# Mutating a minibinder against an HTH cro/C1-type domain

The target is a protein containing a cro/C1-type helix-turn-helix (HTH) domain. Its binding site spans several helices and their adjoining loops, mixing hydrophobic side chains with charged and polar ones.

Target sequence: MAINSLKKIRESLMMSKAELARKANVSTITISRIEEGLPCRMETKRKIILAMGFSLSDKNKIFGD

Starting sequence of the 80-residue minibinder: MRAFFLSLARSLRRLSKKAGKITERRFQRRINAFYEVFQQEKKAGLPDSELMEFLTTLARQMSERILRIGRGEEESEEEQ

Here is the predicted structure of the unmutated complex.
Amino acid sequence: MAINSLKKIRESLMMSKAELARKANVSTITISRIEEGLPCRMETKRKIILAMGFSLSDKNKIFGD
Amino acid sequence: MRAFFLSLARSLRRLSKKAGKITERRFQRRINAFYEVFQQEKKAGLPDSELMEFLTTLARQMSERILRIGRGEEESEEEQ
């Protein structure tokens, strides 16, 4: 399972898991699972990408796929 | 690419000092995370041009956060 960069990107932005979850409209548990490398739906990835201010073209750079 | 990363980091540090409300220790922790992103994407084989573009985008988002924190529109609520 590929290791993604979500945690380090979120930390560089000075965002807590709770803040990202709120902005992306997902649970904090969902953020934790994704940062540990568990699979998630494309819709969830989309919400997270946009919540951090990136474009969808950055998906592979953020999630390692 | 190291020189490019360091130029972004220097710009962010100048901005952080100007904006205020972010301690040097907290700023350094964020730069360390930014450096780790740089290293991870480089190890993943991202070409230099794409890596420069991605780092610039991330630095822009970091800059926006720094400015919002300095204006009191955001608080850093990261866990210790």

All structures and outcomes here are computed predictions, and none has been measured in the laboratory. Each mutant is made from, and compared with, the parent sequence, meaning the best design up to that point.

Mutant 1. Where F54M is made, the binder's predicted affinity drops sharply. Binder Phe54, on helix 3, nestles among target Ile9, Phe54, Asp58, Lys61 and Ile62. With methionine, no reliable bound structure emerges. Methionine is also hydrophobic, so the ring's shape and rigidity probably matter. The parent sequence is kept.

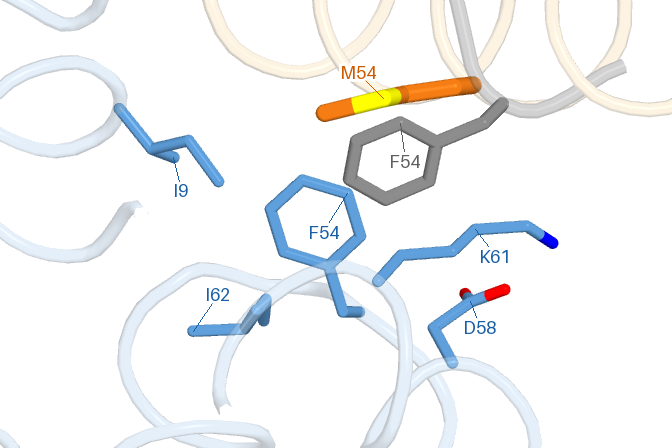
F54M beside target Ile9, Phe54, Asp58, Lys61 and Ile62, with the old side chain gray, the new one orange and target residues blue. Here and below, any dashes link polar atoms that lie close in one sampled model; the text follows the consensus of the predictions, so the two can differ.

Mutant 2. Applied to the parent sequence, F54S strongly disfavors predicted binding. Again the binder cannot be placed with confidence. Small, polar serine presumably leaves the hydrophobic patch around target Ile9, Phe54 and Ile62 uncovered, and the binder keeps its phenylalanine.

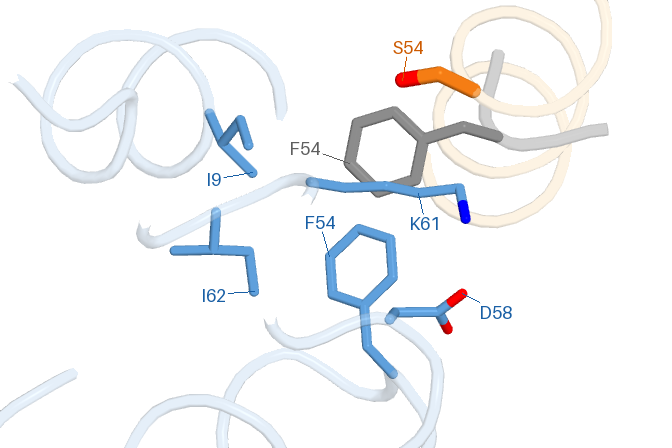
F54S with target Ile9, Phe54, Asp58, Lys61 and Ile62.

Mutant 3. The computed verdict on A33R/E74F is essentially unchanged binding. On binder helix 2, Arg33 retains alanine's contacts with target Glu11 and Ser12 and adds a salt bridge to Glu11. In the binder's tail, Phe74 removes a negative charge near target Glu19 but only grazes that residue. Binder Gln40 gains hydrogen bonds to target Lys8 and the Ile3 backbone, while binder Glu36 loses its salt bridge to Lys8. Gains and losses may cancel, and neither mutation is kept.

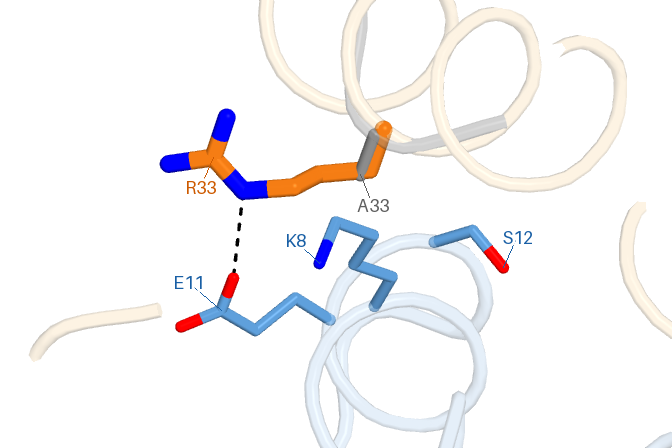
A33R with target Lys8, Glu11 and Ser12.

Mutant 4. Predicted affinity for the target improves after R65K. Arg65, on binder helix 3, hydrogen-bonds to the backbone of target Leu13 and Met14 and pairs with Glu19, but also lies near the target's positive Lys23. Lysine keeps the Met14 bond and the salt bridge without approaching Lys23. Reduced repulsion plausibly outweighs the lost contacts with Leu13. R65K enters the parent sequence.

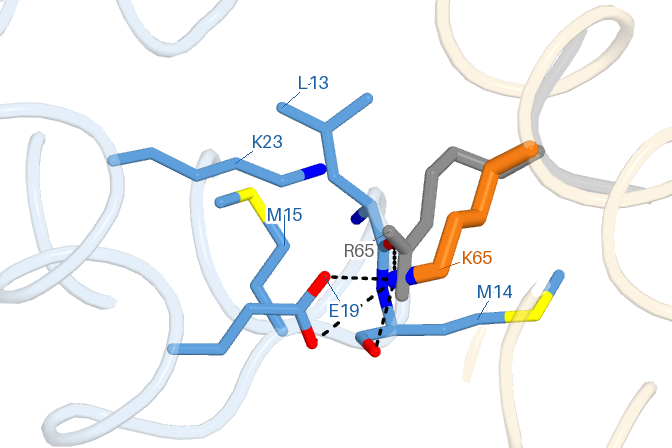
R65K with target Leu13, Met14, Met15, Glu19 and Lys23.

Mutant 5. The I66H change badly hurts predicted binding. Ile66, on binder helix 3, rests against target Met14, whereas the histidine mutant has no dependable pose. A polar ring is probably a poor partner for this hydrophobic side chain. Ile66 stays.

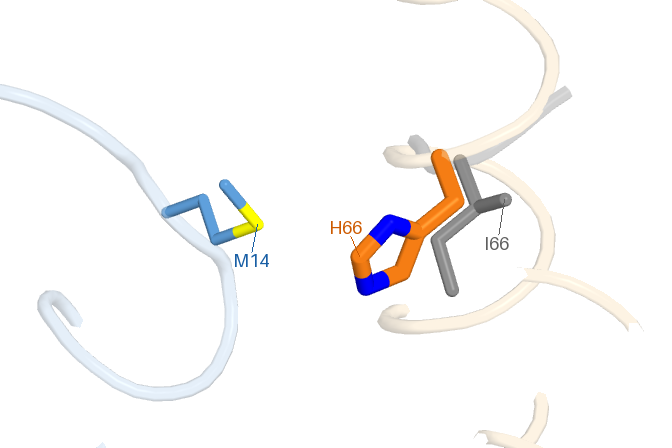
I66H with target Met14.

Mutant 6. Weaker binding is computed for T23S/K65R. Binder loop position 23 makes no lasting target contact as either threonine or serine. Arg65 regains its hydrogen bond to the target's Leu13 backbone, along with its closeness to Lys23. This mirrors mutant 4, making arginine the likelier cause. Both mutations are dropped.

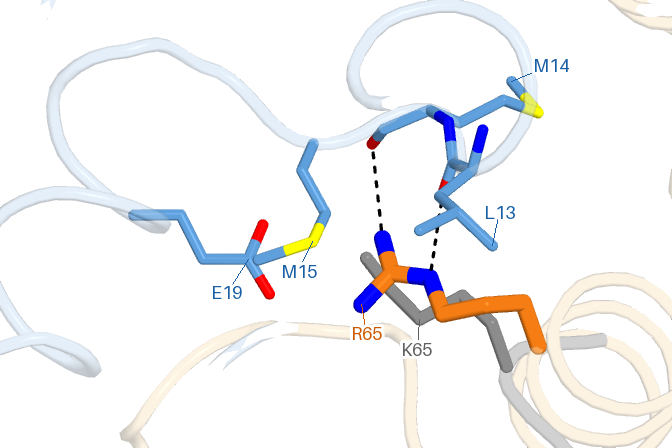
K65R with target Leu13, Met14, Met15 and Glu19.

Mutant 7. Where F34E is made, modelled affinity falls steeply. Phe34, on binder helix 2, only brushes target Ser12, so direct contacts do not explain the loss, and the mutant's placement is uncertain. A charge in place of an aromatic ring may disturb the binder's own packing. Phe34 is retained.

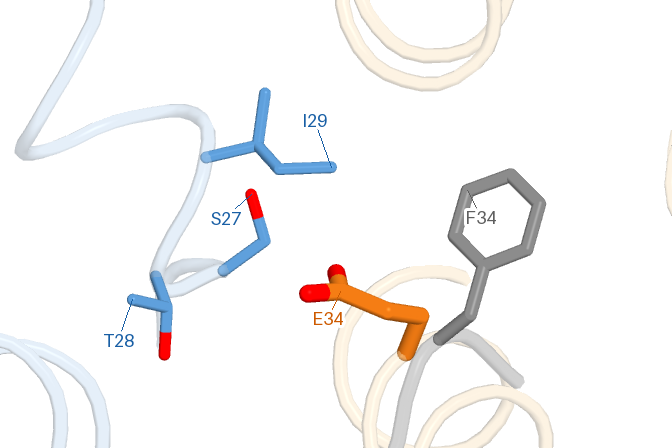
F34E, with the old binder laid onto the new pose, beside target Ser27, Thr28 and Ile29.

Mutant 8. Applied to the parent sequence, L58M/E74K is predicted to disfavor binding heavily. On binder helix 3, Leu58 contacts target Leu13 and Phe54, while Met58 trades Leu13 for Ile9. Binder Glu74 sits near target Glu19 and forms a salt bridge with Lys23, but Lys74 has no stable partner. Altered packing, the charge reversal or both could be responsible, and neither mutation is adopted.

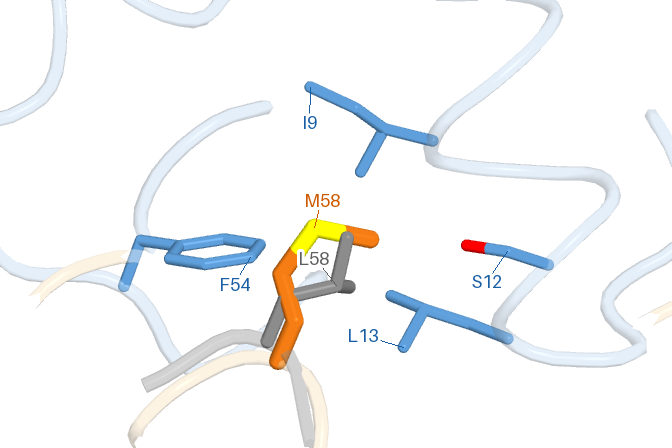
L58M with target Ile9, Ser12, Leu13 and Phe54.

Mutant 9. The verdict on E77S is little change in predicted binding. Glu77, in the binder's tail, skims target Ser16, and serine makes similarly faint contact with Ser16 and Met14. This peripheral position seems to contribute little either way, and the parent sequence stands.

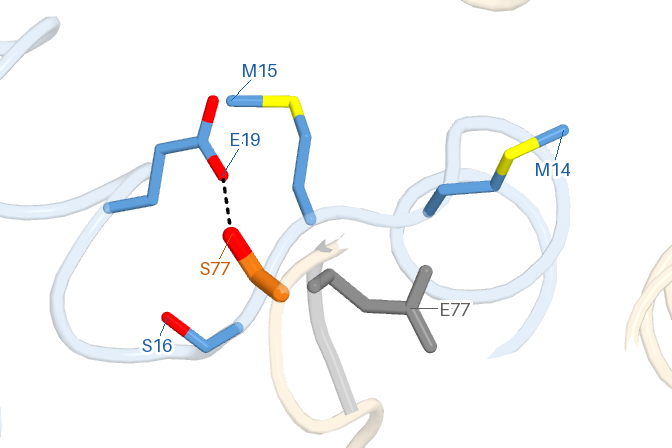
E77S with target Met14, Met15, Ser16 and Glu19.

Mutant 10. Expected affinity after Q61T is greatly reduced. Gln61, on binder helix 3, lies against target Gly53, whereas threonine touches Leu13 instead. Binder Arg68 is no longer close to target Lys23, but any relief appears insufficient. Short, beta-branched threonine may fail to reach the Gly53 loop, and it generally suits helices less well. The mutation is discarded.

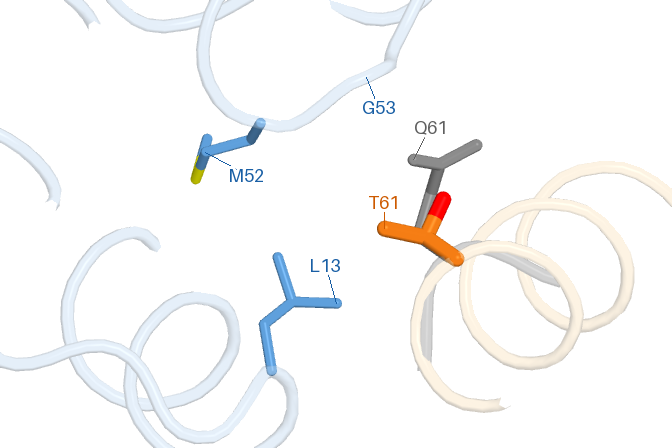
Q61T with target Leu13, Met52 and Gly53.

Mutant 11. The A44Q/Q61L change helps predicted binding. Binder Leu61 preserves the contact with target Gly53 and adds one with target Phe54, plausibly extending the hydrophobic interface. On binder helix 2, Ala44 has no consistent target contact, while Gln44 lightly touches target Ile3 and Gly64. Their separate contributions are unknown, and both mutations join R65K in the parent sequence.

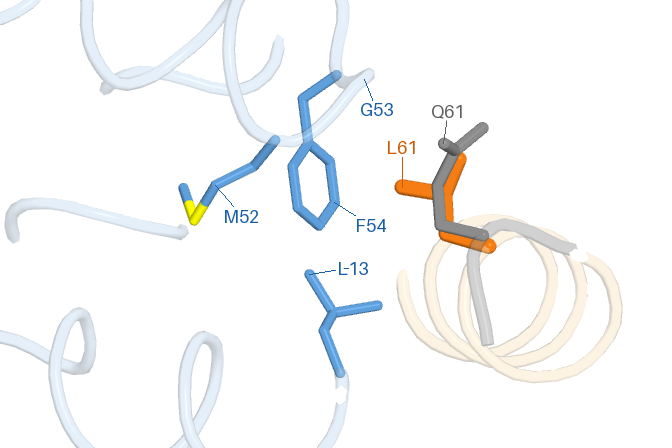
Q61L with target Leu13, Met52, Gly53 and Phe54.

Mutant 12. Much weaker binding is computed for F54Y. Binder Tyr54 still touches target Lys61 and gains a hydrogen bond to its backbone, but loses target Ile9, Phe54, Asp58 and Ile62. Binder Glu41 and Leu46 also part from Lys61, and Glu41 loses its hydrogen bond to target Ser5. Accommodating the hydroxyl apparently pulls the ring off its hydrophobic patch. Phenylalanine remains.

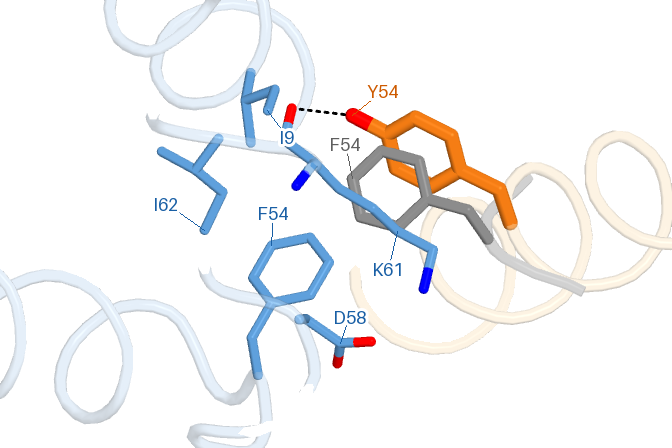
F54Y with target Ile9, Phe54, Asp58, Lys61 and Ile62.

Mutant 13. Where K43Q is made, predicted affinity is roughly preserved. Neither side chain at this position on binder helix 2 engages the target persistently, which probably makes the charge dispensable. Binder Glu77 settles against target Ser16 without evident benefit. The mutation is not carried forward.

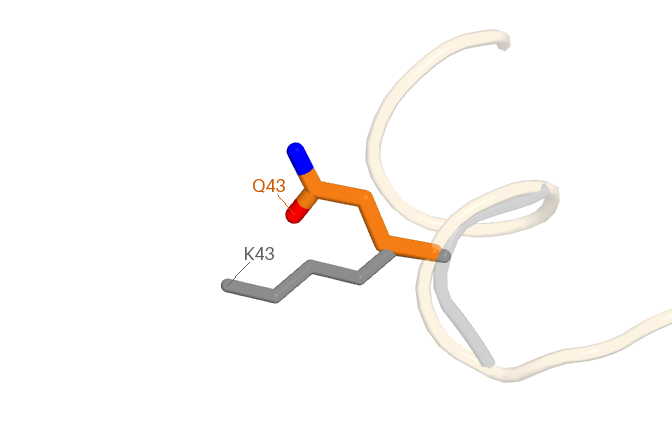
K43Q, with no target residue near enough to be drawn.

Mutant 14. Applied to the parent sequence, E36D is about binding-neutral in the model. On binder helix 2, both acids lie against target Lys8 and form a salt bridge with it, so the shorter side chain seems to do the same job. Glu36 stays.

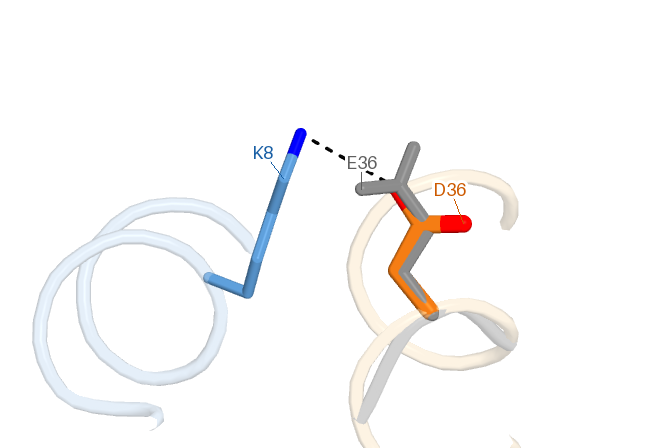
E36D with target Lys8.

Mutant 15. The modelled verdict on L46V/T57K is much the same binding. Shortening binder loop residue Leu46 to valine nearly removes its contact with target Lys61. On binder helix 3, Lys57 keeps threonine's contact with target Phe54 and adds a salt bridge to Asp58, while binder Glu50 gains one to target Lys61. The new ion pairs may merely offset the lost packing. Neither mutation is kept.

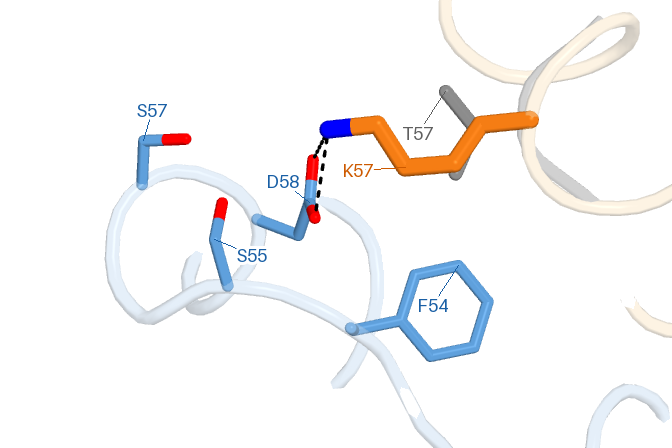
T57K with target Phe54, Ser55, Ser57 and Asp58.

Mutant 16. Predicted affinity for the target rises after R30A. Arg30, on binder helix 2, hydrogen-bonds to the backbone of target Glu11 and contacts Ser12 and Met14. Alanine gives up the bond but keeps both contacts, and binder Arg26 now leans on target Met14. The smaller residue may allow a closer fit. R30A is adopted.

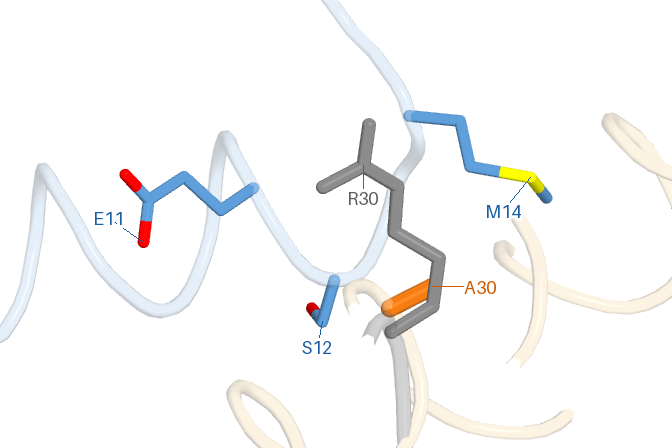
R30A with target Glu11, Ser12 and Met14.

The best design overall carries R30A/A44Q/Q61L/R65K. It has a confidently modelled interface and is predicted to bind far better than the starting design.

Final sequence: MRAFFLSLARSLRRLSKKAGKITERRFQRAINAFYEVFQQEKKQGLPDSELMEFLTTLARLMSEKILRIGRGEEESEEEQ

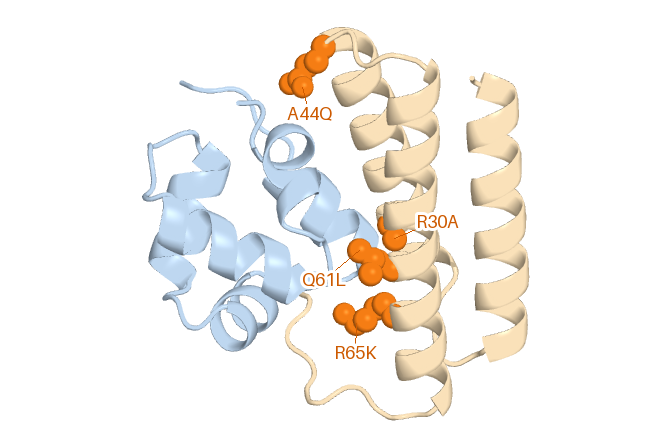
The final complex, with the target pale blue, the binder pale orange and side chains that differ from the start as orange spheres.

For this target, the predictions favor a hydrophobic face on binder helix 3. Binder Phe54 and Leu58 together cover target Ile9, Leu13 and Phe54, and binder Leu61, favored in combination with Gln44, reaches the target's Gly53 loop. Around target Met14, the preference is for a small binder residue at position 30 and hydrophobic isoleucine at 66. Among the binder's charged positions, lysine is preferred to arginine at 65, opposite target Glu19, and either acid serves at 36, opposite target Lys8.

The predictions argue against replacing binder Phe54, even with methionine or tyrosine, and against glutamate at 34, threonine at 61, histidine at 66 and the L58M/E74K pair. Extra hydrogen bonds and salt bridges do not reliably improve modelled binding, which appears to depend more on preserving a close hydrophobic fit.